# Side-chain changes in a minibinder for a winged helix-turn-helix protein

The target was a winged helix-turn-helix domain-containing protein from Thermoleophilia, possibly just one domain of it.

Target sequence: MEAATTGQGERLRAGELEVRPDEFLAVAAGERLELTARELELLTALLRRAGRIVSREELHVSVWGAPYRKSDRSVDVYVGKLRQKLEDALPGRRFIHTHFGFGYRLQAEFRP

Starting binder: QNSSNYDSELYIEEIKQALKNFPKDKKKLKEYEKKLKKILKKYKKDPDSEEVFIALVILAGDVADFVGENQ

In silico complex, binder last:
Amino acid sequence: MEAATTGQGERLRAGELEVRPDEFLAVAAGERLELTARELELLTALLRRAGRIVSREELHVSVWGAPYRKSDRSVDVYVGKLRQKLEDALPGRRFIHTHFGFGYRLQAEFRP
Amino acid sequence: QNSSNYDSELYIEEIKQALKNFPKDKKKLKEYEKKLKKILKKYKKDPDSEEVFIALVILAGDVADFVGENQ
């Protein structure tokens, strides 16, 4: 799903999920998602790269502003928390896909 | 809390699959298998545990980094 920018700020969409980073807002099927700042930043980083496999290194730099170190599990922990919130809000959908050895990919799909 | 439960199962299956295709390193494989078994004991007692979920996520990340480094 291609990200789109409209009006005063960036709007990123994948299926029923929308993020407006400038407003610190994430919406699922018309209802606000309660994300922490870090979770929102992570979701934004993945949505900007929708459809791509994004390495832990790239995500760590993009979201934490610092180089990724081996055994630093911050990306994985926040991906897990974010996944849970998305699936709670949209239970028939999967958004974040793990590619072991490579990273994470955001793409809205129906959950089998 | 059904959504917490099914998220943990996803990580369990992902870790199991990664360990089946694990690089030749018997020491590391045994280490990760032991860690997974310990977490699974806790999972069986409380499938909705956030502690268990976080432990699974951390183990999945550790395994993923090792696999990526040894491709």

All structures and verdicts on binding here are computed predictions, and none has been checked by experiment.

## The middle of helix 1

The first round tried L10Y, which was predicted to be neutral. In the binder's helix 1, leucine had rested against target R94. Tyrosine kept that contact and hydrogen-bonded to target R83 and the T98 backbone, but binder G61 lost its backbone hydrogen bond to target R73. Gains and loss may have cancelled, and the starting design remained the parent.

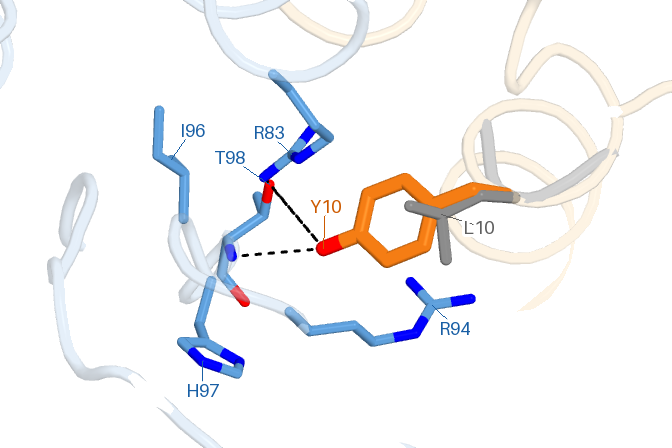
L10Y, with the old side chain in gray, the new one in orange, and target residues including R83, R94 and T98 in blue. In every panel, a dashed line is a polar contact in that particular model; the discussion ignores those that don't recur across predictions.

Y6M with E14I ranked worse than the parent. Y6 had leaned on target E87 and R111, and E14 had hydrogen-bonded to target T98. An isoleucine side chain cannot make that bond, but the variant could not be placed reliably, and neither change can be singled out.

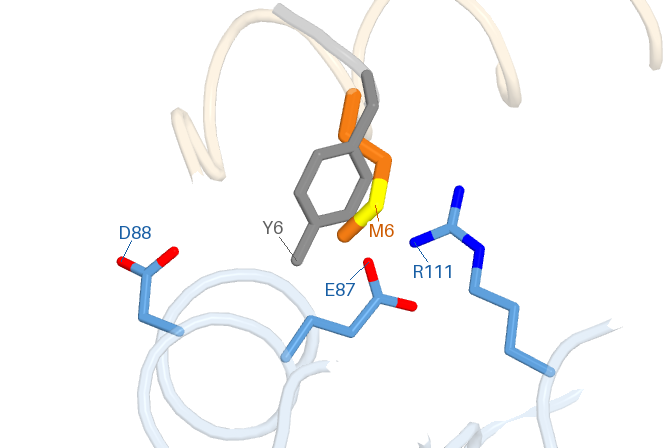
Y6M overlaid on the parent's pose, near target E87, D88 and R111.

The pair L10E and I15F underperformed in silico. L10 had touched target R94, whereas I15 had no consistent partner. Glutamate might seem suited to an arginine neighbour, yet no trustworthy pose emerged. Lost hydrophobic surface or crowding by the new ring could be responsible.

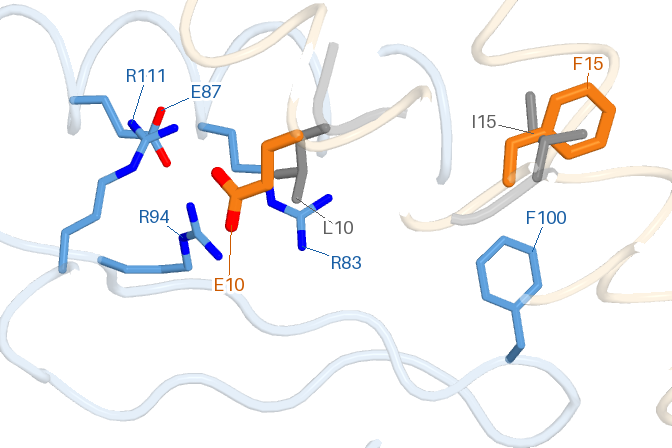
L10E and I15F overlaid on the parent's pose, with target R83, R94 and F100.

## Helix 3 and the chain ends

A60L and D65I, both in helix 3, were together predicted to be deleterious. A60 had only grazed target F100, while D65 had hydrogen-bonded to target Y68 and formed a salt bridge with R73. The new contacts were uncertain, but isoleucine can supply neither polar interaction, and leucine may also have been too large.

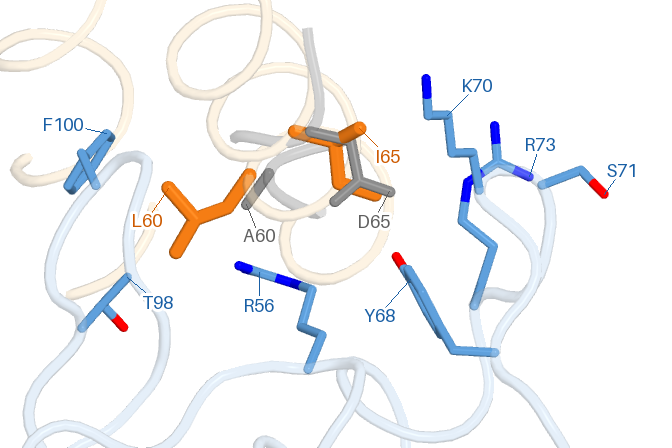
D65I and A60L among target residues including Y68, R73 and F100.

E69N, at the end of helix 3, was predicted to bind worse. Glutamate had formed a salt bridge with target K70, and the variant had no dependable placement. Asparagine is shorter and uncharged, so this single change suggests that the charge pair mattered.

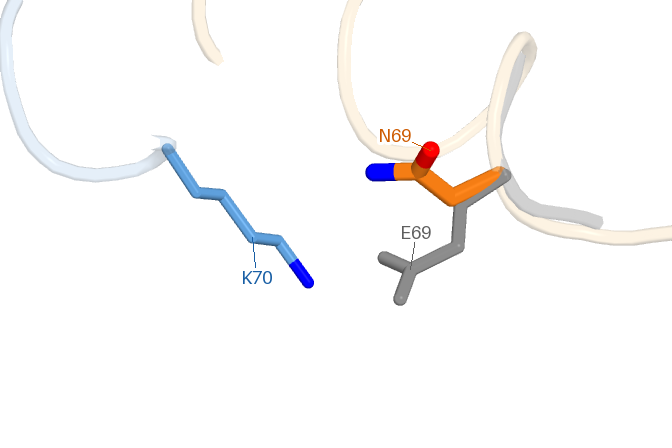
E69N beside target K70.

The next round combined I58S with E69Q and ranked worse. I58, in helix 3, had nestled against target R73 and V77. The new geometry was unclear, but serine offers little hydrophobic surface, and glutamine keeps glutamate's length without its charge for target K70. Either loss could have contributed.

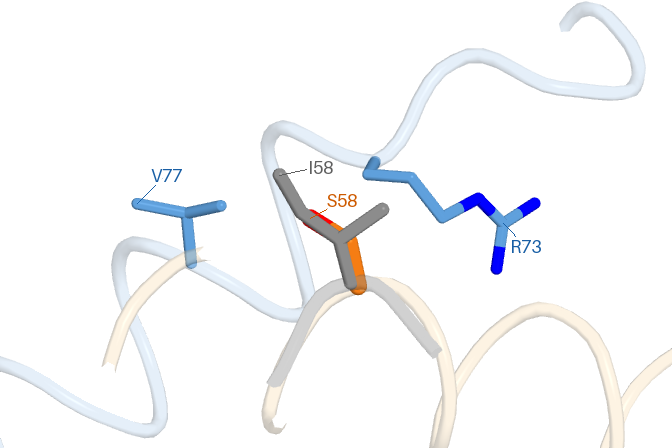
I58S with target R73 and V77.

S3V, in the binder's N-terminal loop, underperformed in silico. Serine had made no lasting contact with the target, and the valine variant gave no reliable pose, so the contacts do not explain this result.

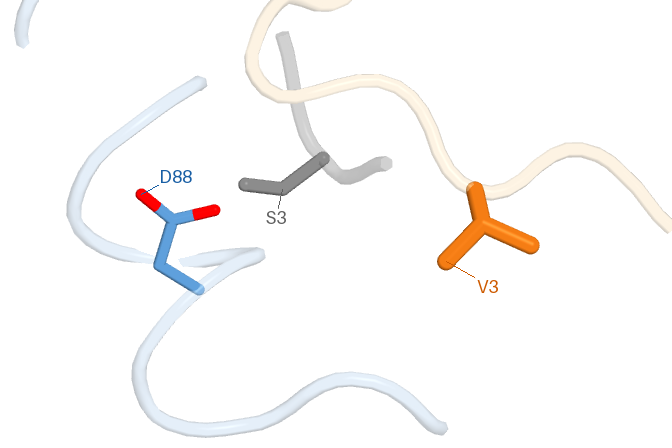
S3V overlaid on the parent's pose, with target D88.

Y6K in helix 1 plus G61N in helix 3 was predicted to bind worse, and left the binding geometry unresolved. Lysine replaced the ring lying against target E87 and R111, and might be repelled by the arginine. G61 had come close enough to target R73 for a backbone hydrogen bond, perhaps leaving little room for a side chain.

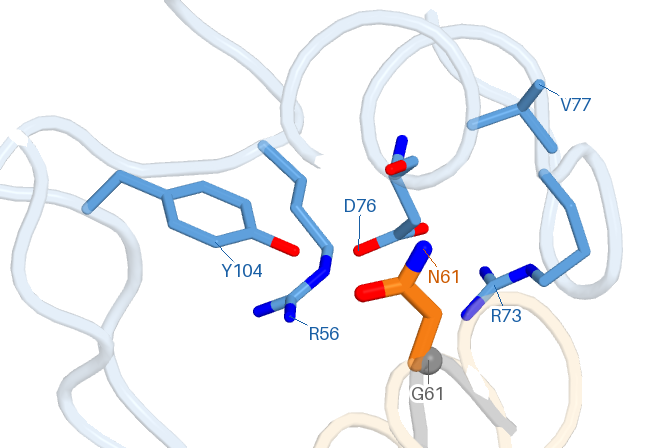
G61N overlaid on the parent's pose, near target R73, D76 and V77.

E69W ranked worse than the parent. A large ring can lie along a lysine, but no credible pose showed that happening with target K70. Like asparagine and glutamine, tryptophan removed the negative charge, which again points to the salt bridge.

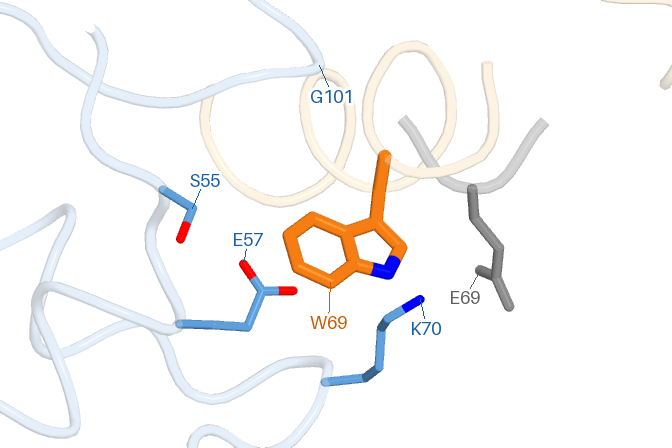
E69W overlaid on the parent's pose, with target residues including K70 and G101.

## The binding faces of helices 1 and 3

Y11H together with E14D, in helix 1, was predicted to be deleterious. Y11 had lain against target R83 and hydrogen-bonded to it, as E14 had with target T98. Both replacements are polar but shorter and may have fallen out of reach, although the model was too uncertain to show it.

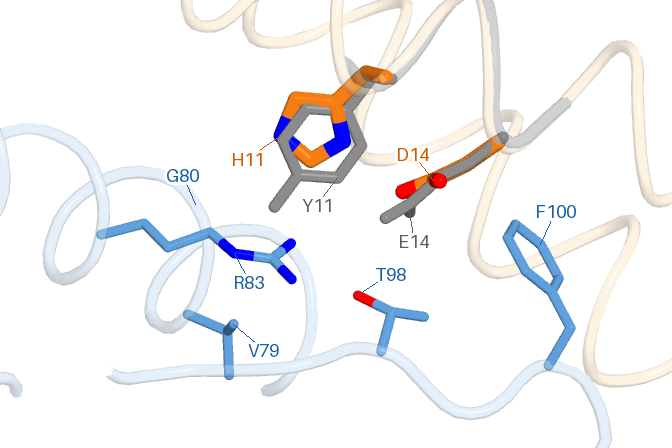
Y11H and E14D overlaid on the parent's pose, near target R83, T98 and F100.

In helix 3, V57K with G68Q underperformed in silico. V57 had sat against target D76 and V77, while binder G68 had no regular partner. Lysine could in principle pair with the aspartate, but no firm placement supported this. A long charged chain may fit poorly there, though the glutamine could equally be at fault.

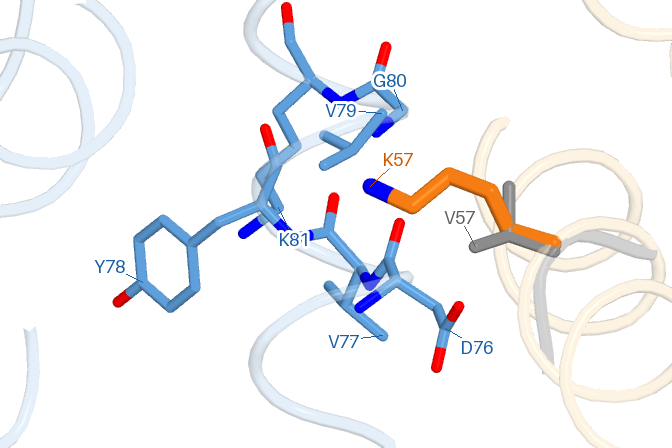
V57K overlaid on the parent's pose, along target D76 to K81.

Combining F53L and G68I, also in helix 3, gave a design that ranked worse. F53 had covered target G80, where the absence of a side chain leaves a flat patch suited to a ring. Leucine may cover it less well, but with two changes and no settled pose, the cause stayed open.

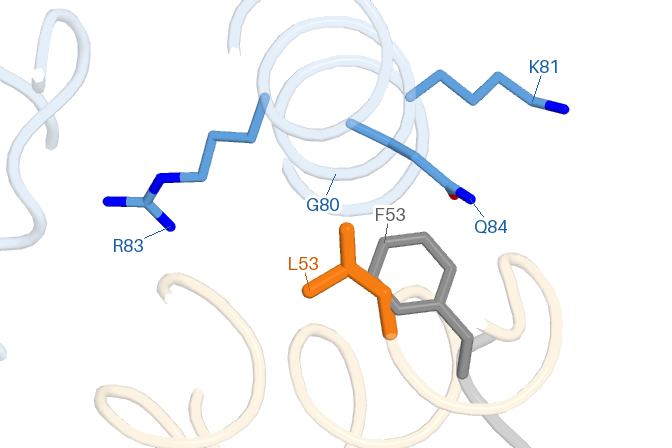
F53L with target G80, K81, R83 and Q84.

D62P was predicted to bind worse. Aspartate had formed a salt bridge with target R73, and the variant's contacts could not be established. Proline removes the charge and lacks the backbone NH that a helix uses for hydrogen bonding, so it may also have distorted helix 3.

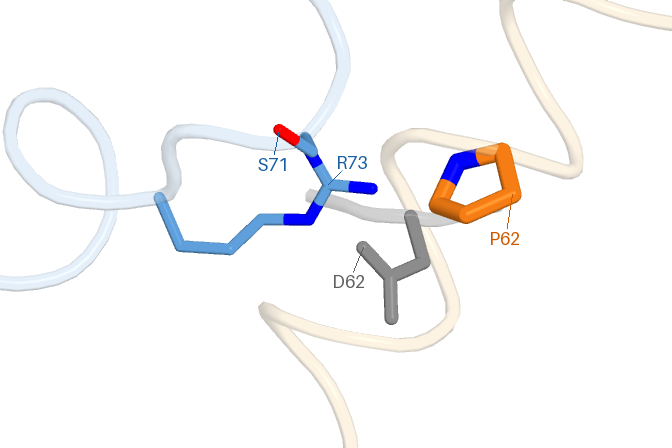
D62P beside target S71 and R73.

## The start of helix 1 and the end of helix 3

Y6E was predicted to be deleterious. Tyrosine had offered a broad surface to target E87 and R111. No reliable arrangement was found for glutamate, which is smaller and could be repelled by E87. Every variant lacking Y6 had ranked worse, consistent with a useful ring, though only this one tested the position alone.

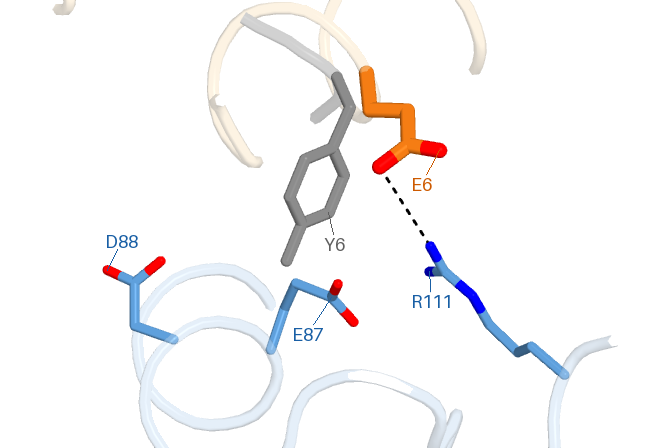
Y6E with target E87, D88 and R111.

D7Y and V67I, made together on the still unchanged starting design, outperformed it in silico by a wide margin. In helix 1, D7 had touched target Q84 while sitting near the like charge of E87. Tyrosine lay against target Q84, E87 and D88, hydrogen-bonding to the backbones of Q84 and D88 and to the D88 side chain. In helix 3, V67 had lacked a steady partner, whereas isoleucine reached target F100 and G101.

Elsewhere, binder Q1 gained contact with target D88, and binder F53 with target Q84, while binder Y6 and Y11 lost their packing against target E87 and R83, respectively. Relief of charge repulsion and added hydrophobic contact are both plausible causes, and neither change can take sole credit. This variant became the parent.

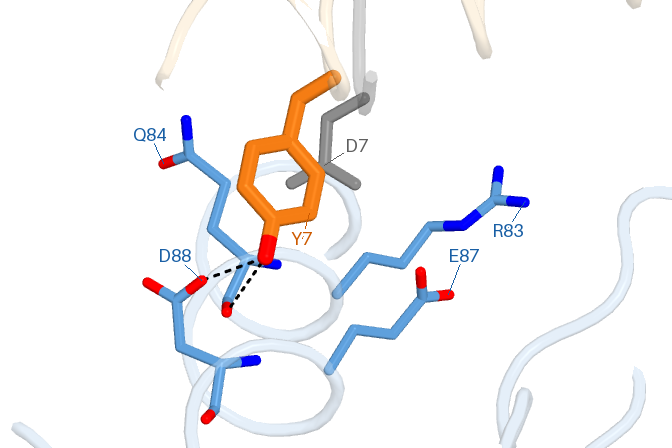
D7Y with target R83, Q84, E87 and D88.

On that parent, Y7I was predicted to bind better. Isoleucine gave up the tyrosine's hydrogen bonds and fitted against target R83, Q84 and E87. Binder Y6 and Y11 regained their packing against target E87 and R83, while binder Q1 lost touch with target D88. The hydrogen bonds therefore seem to have been dispensable. A compact hydrophobic residue may suit the carbon stems of these polar target side chains while letting its neighbours settle. The change was kept.

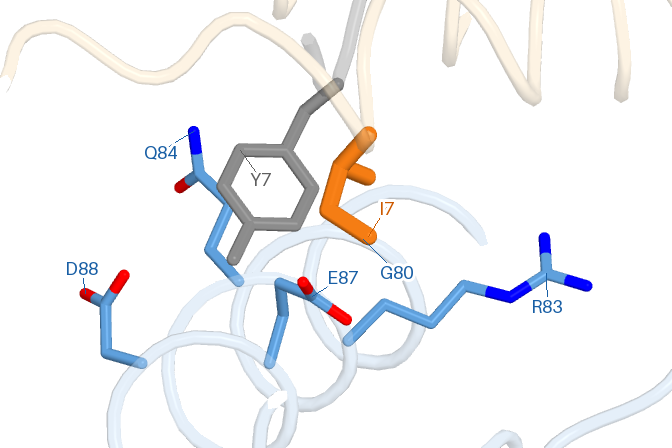
Y7I with target residues including R83, Q84 and E87.

## The whole interface

The best design carried D7I and V67I. It ranked far better than the start, and its interface was predicted with confidence.

Final binder: QNSSNYISELYIEEIKQALKNFPKDKKKLKEYEKKLKKILKKYKKDPDSEEVFIALVILAGDVADFIGENQ

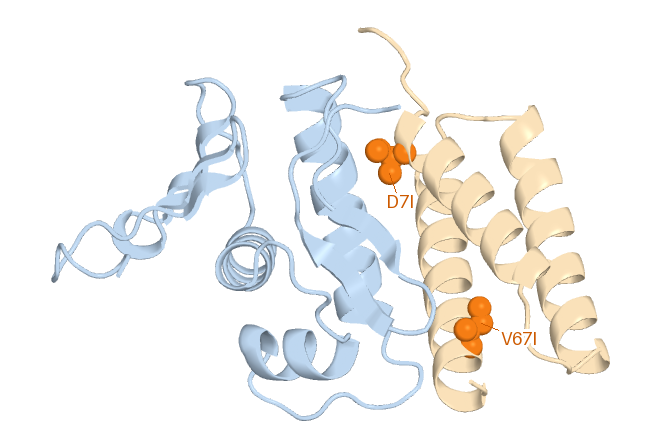
The final complex, with the target in pale blue, the binder in pale orange and side chains that differ from the start as orange spheres.

Along binder helix 1, the predictions favored an uncharged position 7 against target R83, Q84 and E87, with isoleucine ahead of tyrosine. They also favored keeping Y6 against target E87 and R111, and the long polar side chains of Y11 and E14. In the final model, Y11 hydrogen-bonded to target R83 and the G80 backbone, while E14 formed a salt bridge with target R83 and a hydrogen bond with T98.

Along helix 3, the favored design set hydrophobic F53, V57 and I58 against the target helix running from R73 to Q84. Binder A60, V63, A64 and I67, joined by A18 from helix 1, gathered around target F100. Acidic side chains met the basic patch, with binder D62 and D65 at target R73 and binder E69 at target K70.

The predictions argued against negative charge near target E87, a neutral residue at position 69, and proline at 62. Shortening the hydrogen-bonding side chains or adding bulk at 60 and 61 also looked unfavorable, though that evidence came only from paired changes.